A binder at this site on Dictyostelium discoideum nuclear transport factor 2 faced a mixed chemical problem: charged side chains, aliphatic patches and exposed backbone groups lay close together across helix and strand. Covering the nonpolar surface meant also finding partners for the polar groups beside it.

Target sequence: MQSVDPQVVGVGKQFVEHYYGIFDSNRAGLTQIYQQQTTLTWEGKFLSGADAIVKHIVELPFQQTNRKINSIDCQQTYQPGIMITVTGTLIIDGEAKNQLKFVQVFNLASNNGSFLLINDFFRLVLD

Starting antibody Fv: VH: EVQLVQSGAEVKKPGESLKISCKASGYSFTSYWINWVRQMPGKGLEWMGRIYPGDSDTNYAGKFKDQVTISADKSISTAYLQWSSLKASDTAMYYCARHSYDSEGYFDYWGQGTLVTVSS VL: DIQMTQSPSSLSASVGDRVTITCRASQDIRNYLNWYQQKPGKAPKLLIYDASNLETGVPSRFSGSGSGTDFTFTISSLQPEDIATYYCQQYKNLPYTFGQGTKVEIK

A model of the two together, with the target as the first chain:
Amino acid sequence: MQSVDPQVVGVGKQFVEHYYGIFDSNRAGLTQIYQQQTTLTWEGKFLSGADAIVKHIVELPFQQTNRKINSIDCQQTYQPGIMITVTGTLIIDGEAKNQLKFVQVFNLASNNGSFLLINDFFRLVLD
Amino acid sequence: EVQLVQSGAEVKKPGESLKISCKASGYSFTSYWINWVRQMPGKGLEWMGRIYPGDSDTNYAGKFKDQVTISADKSISTAYLQWSSLKASDTAMYYCARHSYDSEGYFDYWGQGTLVTVSS
Amino acid sequence: DIQMTQSPSSLSASVGDRVTITCRASQDIRNYLNWYQQKPGKAPKLLIYDASNLETGVPSRFSGSGSGTDFTFTISSLQPEDIATYYCQQYKNLPYTFGQGTKVEIK
Repeated sequence: MQSVDPQVVGVGKQFVEHYYGIFDSNRAGLTQIYQQQTTLTWEGKFLSGADAIVKHIVELPFQQTNRKINSIDCQQTYQPGIMITVTGTLIIDGEAKNQLKFVQVFNLASNNGSFLLINDFFRLVLD
Repeated sequence: EVQLVQSGAEVKKPGESLKISCKASGYSFTSYWINWVRQMPGKGLEWMGRIYPGDSDTNYAGKFKDQVTISADKSISTAYLQWSSLKASDTAMYYCARHSYDSEGYFDYWGQGTLVTVSS
Repeated sequence: DIQMTQSPSSLSASVGDRVTITCRASQDIRNYLNWYQQKPGKAPKLLIYDASNLETGVPSRFSGSGSGTDFTFTISSLQPEDIATYYCQQYKNLPYTFGQGTKVEIK
């Protein structure tokens, strides 16, 4: 039986909690996470660079978000780094009726003892 | 540091109402489920239910559904377990516990417990 | 509901002994099983999650294994501070359910 290194899982889960902590409290603060080389695909729209990405996220048409996280899967990459897949339910403006299932993928690159966000994919999961 | 601090021990009579509390600190209260777990004297652990304070979504174990009410007040980071009419069989230790951030269903931080004694 | 059955319900062993506790689920729960330690008068403490992963700060003498319906918890060399009751808990389906517990004592 094989398993992922627990330190990889721990780092990945801490990143996700940190990222959504900022997103759900003050989205403009995501300038601390997105880099000049980062790319985001948001519902099929491709964005490159921290300024474009943060502008897009800040301009989304809602004030408050929370999310119920279902799964967080982490693996080491050969870059090296960590690939993270998150599934959950996004709650808009504190209303139970405004719940949207989502998937998000983060690719973190290892950089001098820390991790940088390089690729980001966000999709609503429609049934 | 993450802490869950529960209200103090209660001695009650059958038919009385009761609301016990679990105050959370050191983390984002609205981002984690809070669980309630019963332990009857000399017995094992029983999951009663949980609440997600971000939207007040709840789940109950079947034997506790309609027997208790789980609620939360996010303005003071506090979860509650409430009976409208206590029975002697409600005599137990009650724990609150923080759920894992995702749906992995482990409880990483526990309150100290609230002993509820119901006797005639 | 998924029933969890632990064996034995109690045991007594010497310091340094290897201790093994089993947990059986009434249906397949893959690796969705956690282990807790509860010392007398204290709240439970998470030791192992997802059948085999040690929680941060848990000594390496504790281990878990298994998948499907049969799971094993092991203390490789029992220490005096390991006197406690141990519980397995499944999270495959709601309601979450615990085993009945295994009381471990030093003889």

All structures and binding outcomes here were computed rather than measured. Residues were numbered sequentially along each chain, with binder residues marked heavy or light. Each design was made from the current lead, initially the starting Fv.

In that Fv, heavy Asp55 and Asp57 formed salt bridges with target Lys68, and heavy Asp102 and Glu104 with target Lys13. Heavy Tyr101 lay against target Glu17, Ile69 and Ile72.

## Design 1

For heavy Ser31Asn with heavy Glu104Ser, binding was expected to be weaker than the current lead's. In CDR-H1, Ser31 had only grazed target Asn66, whereas Asn31 hydrogen-bonded to it and to the target Arg67 backbone. In CDR-H3, however, Ser104 gave up the salt bridge to target Lys13, and elsewhere heavy Tyr32 lost its packing against target Glu17. These losses probably outweighed the new bonds, and neither swap was kept.

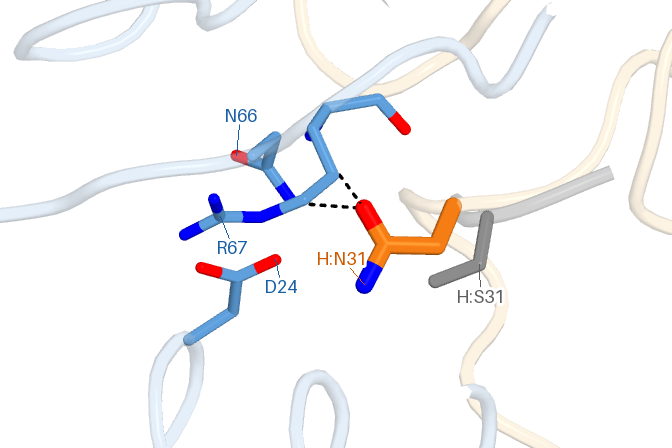
Heavy Ser31Asn, with the old side chain gray, the new one orange, and target Asp24, Asn66 and Arg67 blue. In every panel, a dashed line is a polar contact in that particular model; the text goes by what most predictions agree on, which may be fewer bonds.

## Design 2

The variant combining heavy Tyr52Glu, Asp57Gln, Asp102Leu and Ser103Tyr showed far poorer predicted binding and was discarded. The swaps removed acidic partners of target Lys68 and Lys13, an aromatic ring against target Lys68 and Ile91, and a serine bonded to target Ile69 and Asn70. The complex could not be modelled reliably, and no single swap could be blamed.

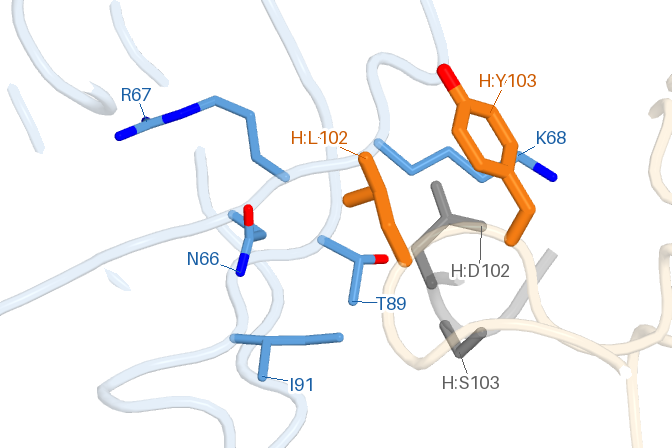
Heavy Asp102Leu and Ser103Tyr, with the old binder overlaid on the new pose, near target Asn66, Arg67, Lys68 and Ile91.

## Design 3

By the model's reckoning, heavy Glu104Tyr made a far weaker binder than the current lead, which stayed in place. A neutral ring replaced the carboxylate paired with target Lys13. Losing that pairing without compensation was a plausible cause, although the pose was too uncertain to locate the tyrosine.

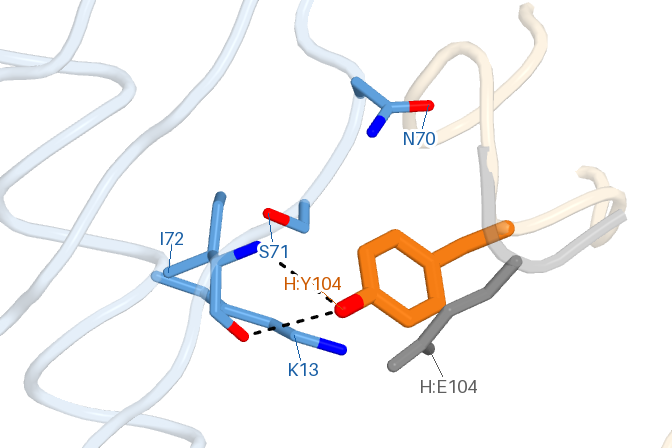
Heavy Glu104Tyr with target Lys13, Asn70, Ser71 and Ile72.

## Design 4

For heavy Ser100Tyr with heavy Glu104Ser, the computed change in binding was a large decrease. Heavy Ser100 in CDR-H3 had made no persistent contact, so the only direct interaction removed was again the salt bridge to target Lys13. No dependable pose emerged to show what the added ring did, and the pair was dropped.

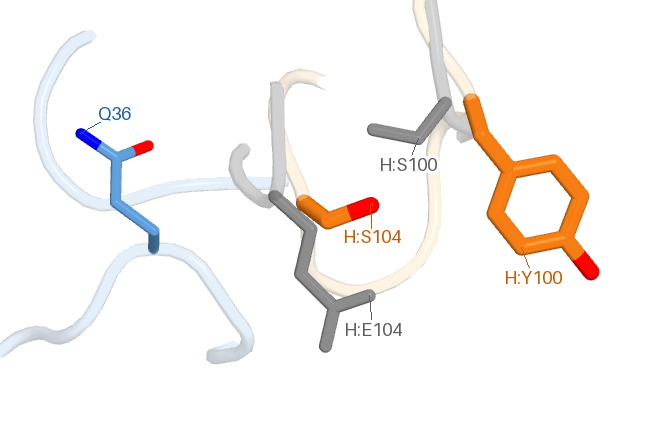
Heavy Glu104Ser and Ser100Tyr, with the old binder overlaid on the new pose, and target Gln36.

## Design 5

Following heavy Glu104Asp and Gly105Ala, the Fv was predicted to bind far more weakly, and the current lead stood. Aspartate kept the charge that had paired with target Lys13 but shortened its reach. Heavy Gly105 had no lasting contact, yet alanine could have restricted the loop's shape. Without a trustworthy pose, both explanations remained conjecture.

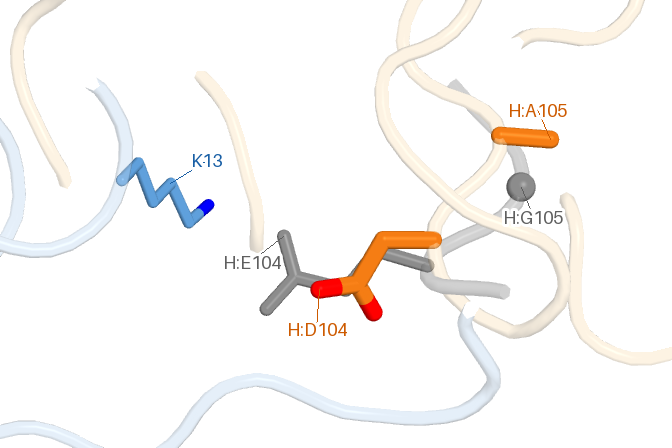
Heavy Glu104Asp and Gly105Ala with target Lys13.

## Design 6

With heavy Ser28Arg, Ser100Tyr, Tyr101Asp and Glu104Trp plus light Asp50Tyr, the model indicated that binding would probably be improved. This design became the current lead.

The pose shifted, and CDR-H3 redistributed its work. Heavy Tyr100 now lay against target Lys13, Glu17, Ile69 and Ile72, largely the surface that heavy Tyr101 had covered. Heavy Asp101 stayed against the isoleucines and took over the salt bridge to target Lys13. Heavy Asp102 left that lysine and replaced heavy Ser103 as backbone partner of target Ile69. Heavy Trp104 met target Val9 and hydrogen-bonded to the target Ile72 backbone, while heavy Tyr106 bonded to target Lys13. The acid at heavy 104 thus seemed dispensable in a loop rearranged to satisfy the lysine another way.

In CDR-H1, Arg28 bonded to target Asn66 and the backbone of target Asp24 and Thr65, where serine had made no stable contact. Light 50 had none before or after. The gain could be credited only to the combination.

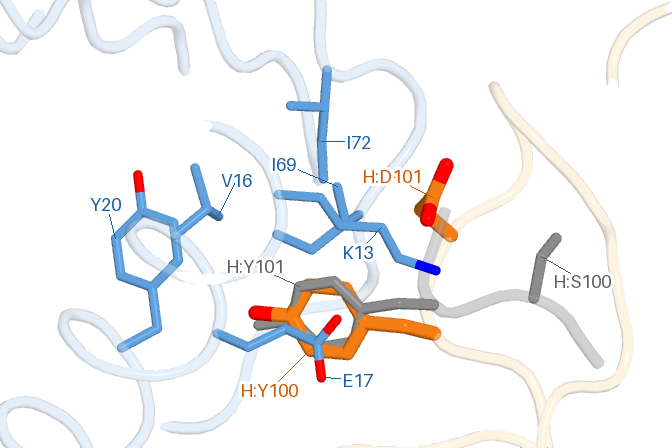
Heavy Tyr101Asp and Ser100Tyr with target Lys13, Glu17, Ile69 and Ile72.

## Design 7

For heavy Asp108Glu with light Asn53Tyr, expected binding was stronger than the current lead's, and both swaps were carried forward. In CDR-L2, Asn53 had rested against target Pro6. Tyrosine kept that contact, extended it to target Val9 and hydrogen-bonded to the target Val4 backbone. A ring with a polar tip suited this patch and was the likelier contributor, since neither acid at heavy 108 consistently reached the target, but it was not tested alone.

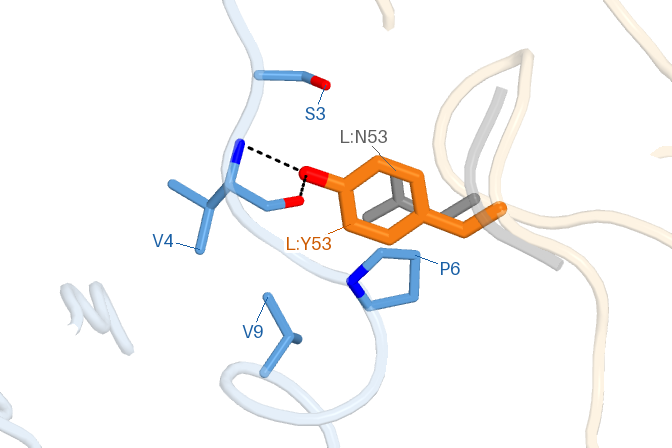
Light Asn53Tyr with target Ser3, Val4, Pro6 and Val9.

## Design 8

The variant with heavy Ser31Asn and light Glu55Gln showed slightly poorer modelled binding and was set aside. Heavy Asn31 replaced glancing contacts with hydrogen bonds to target Asp24 and Asn66, and heavy Arg98 gained a salt bridge with target Glu17. Light 55 remained uninvolved. The contacts did not explain the small decline.

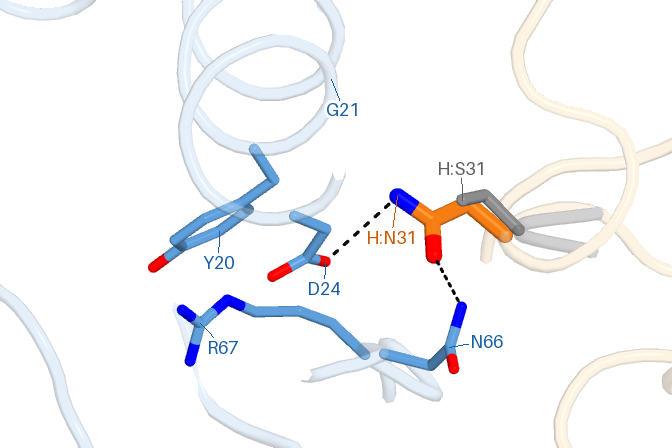
Heavy Ser31Asn with target Tyr20, Asp24, Asn66 and Arg67.

## Design 9

Heavy Ser31Asn alone was, by the model's estimate, about as good a binder as the current lead, and was not adopted. The amide again bonded to target Asp24 and Asn66, but heavy Arg28 lost its bonds to target Thr65 and Asn66. The two CDR-H1 side chains appeared to compete for one polar patch.

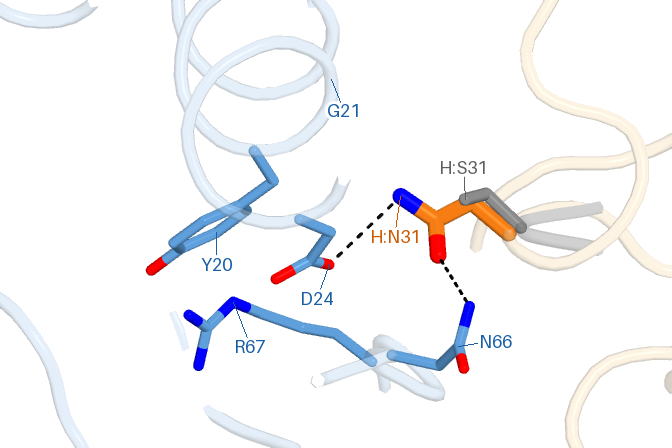
Heavy Ser31Asn beside target Tyr20, Gly21, Asp24 and Asn66.

## Design 10

The predicted effect of heavy Thr30Ser with heavy Asp55Gln was a decrease in binding, so neither was retained. Heavy Ser30 still bonded to target Asn66, now through backbone. In CDR-H2, Gln55 stayed against target Ile91 but lost the salt bridge to target Lys68 and the hydrogen bond to target Gln99. Heavy Trp33 and Tyr52 also lost packing on target Lys68 and Ile91, respectively. Despite new bonds elsewhere, removing the charge probably loosened this cluster, though the swaps were not separated.

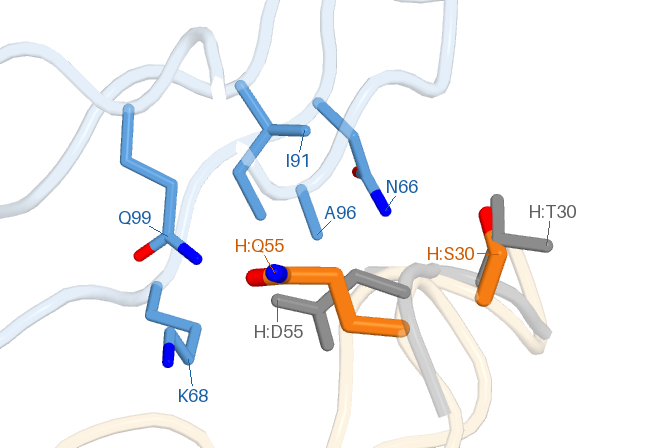
Heavy Asp55Gln and Thr30Ser with target Asn66, Lys68, Ile91 and Gln99.

## Design 11

After heavy Ser31Asn and Asp102Glu, the Fv was computed to bind about as strongly as before, leaving the current lead unchanged. Heavy Glu102 kept the backbone bond to target Ile69 and added one to target Asn70. Heavy Asn31 bonded to target Asn66, while heavy Arg28 again lost its bonds there and to target Thr65. Heavy Glu108 also approached the like-charged target Glu17. Gains and losses apparently balanced.

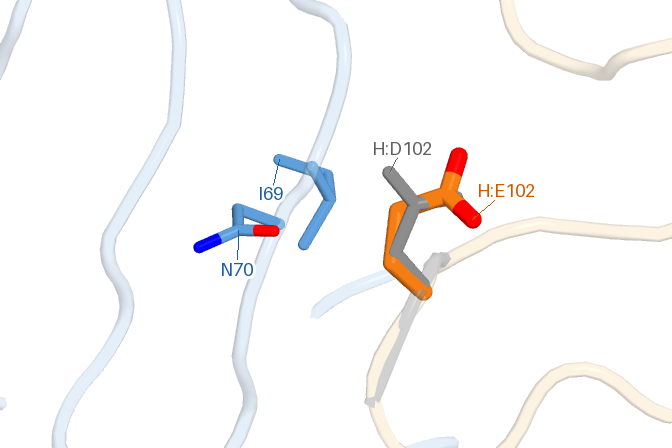
Heavy Asp102Glu with target Ile69 and Asn70.

## Design 12

With heavy Ser31Asn, heavy Glu108Asp and light Glu55Gln, predicted binding was essentially untouched, and none was kept. Heavy Asn31 bonded to target Asn66 and the target Tyr20 backbone, with the same losses at heavy Arg28. Heavy Asp108 sat near target Glu17, a potentially repulsive pairing, and light Gln55 made no regular contact.

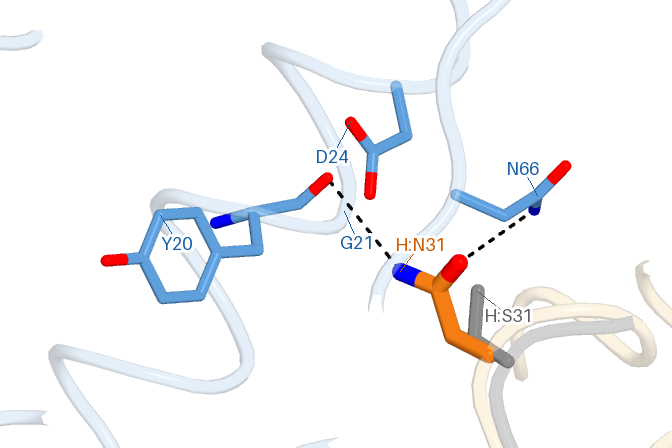
Heavy Ser31Asn with target Tyr20, Gly21, Asp24 and Asn66.

## Design 13

For heavy Asp102Glu alone, binding was expected to be slightly stronger, and this design became the current lead. Glutamate preserved the backbone bond to target Ile69 and the packing against target Asn70, and added a backbone bond to the latter. Because that bond joined main chains, the longer side chain probably helped indirectly, by letting the loop settle along the strand.

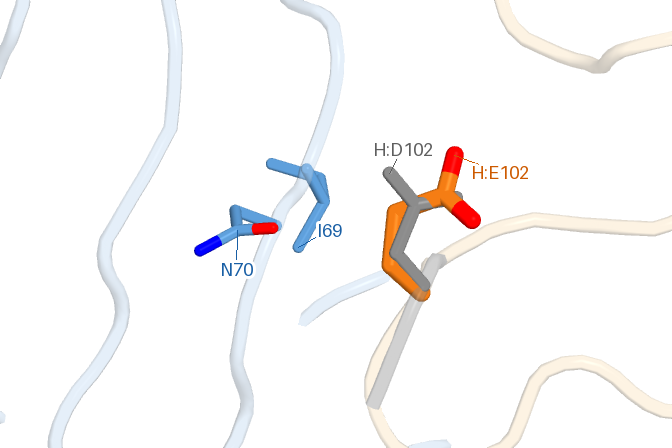
Heavy Asp102Glu beside target Ile69 and Asn70.

## Design 14

The variant with heavy Tyr52Asp and Glu102Tyr showed far poorer computed binding and was rejected. Heavy Tyr52 had lain against target Asn66, Lys68 and Ile91 and bonded to the target Arg67 backbone, a span that aspartate was unlikely to cover. A bulky ring at heavy 102 might also have disturbed backbone pairing with target Ile69 and Asn70. The pose was too doubtful to distinguish these possibilities.

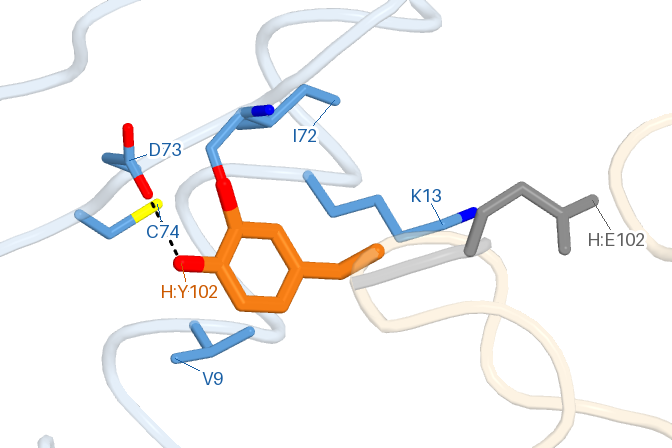
Heavy Glu102Tyr, with the old binder overlaid on the new pose, near target Val9, Lys13, Ile72 and Asp73.

## What the predictions favored

Design 13 was the best overall, with a confidently modelled interface and far better predicted binding than the start. It carried heavy Ser28Arg, Ser100Tyr, Tyr101Asp, Asp102Glu, Glu104Trp and Asp108Glu, with light Asp50Tyr and Asn53Tyr.

Final sequence: VH: EVQLVQSGAEVKKPGESLKISCKASGYRFTSYWINWVRQMPGKGLEWMGRIYPGDSDTNYAGKFKDQVTISADKSISTAYLQWSSLKASDTAMYYCARHYDESWGYFEYWGQGTLVTVSS VL: DIQMTQSPSSLSASVGDRVTITCRASQDIRNYLNWYQQKPGKAPKLLIYYASYLETGVPSRFSGSGSGTDFTFTISSLQPEDIATYYCQQYKNLPYTFGQGTKVEIK

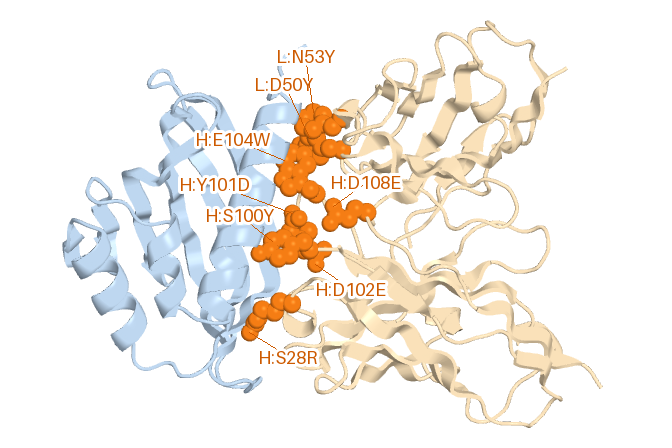
The final complex, with the target pale blue, the binder pale orange and side chains differing from the start as orange spheres.

The predictions favored meeting each of the site's lysines with both acidic and aromatic side chains: heavy Asp55, Asp57, Trp33 and Tyr52 around target Lys68, and heavy Asp101, Tyr100, Trp104 and Tyr106 around target Lys13. Between these clusters, they favored heavy Glu102 and Ser103 pairing with the target strand's backbone. At the edges, the preferred designs placed a long hydrogen-bond donor, heavy Arg28, by target Asp24 and Asn66, and an aromatic ring, light Tyr53, over target Pro6 and Val9. Most of these preferences were inferred from combined swaps.

The predictions argued against removing a lysine's acidic partner without compensation, and against combinations that replaced heavy Tyr52 with an acid while making heavy 102 hydrophobic or aromatic. They offered no reward for asparagine at heavy 31, whose new hydrogen bonds often came as a neighbor's were lost.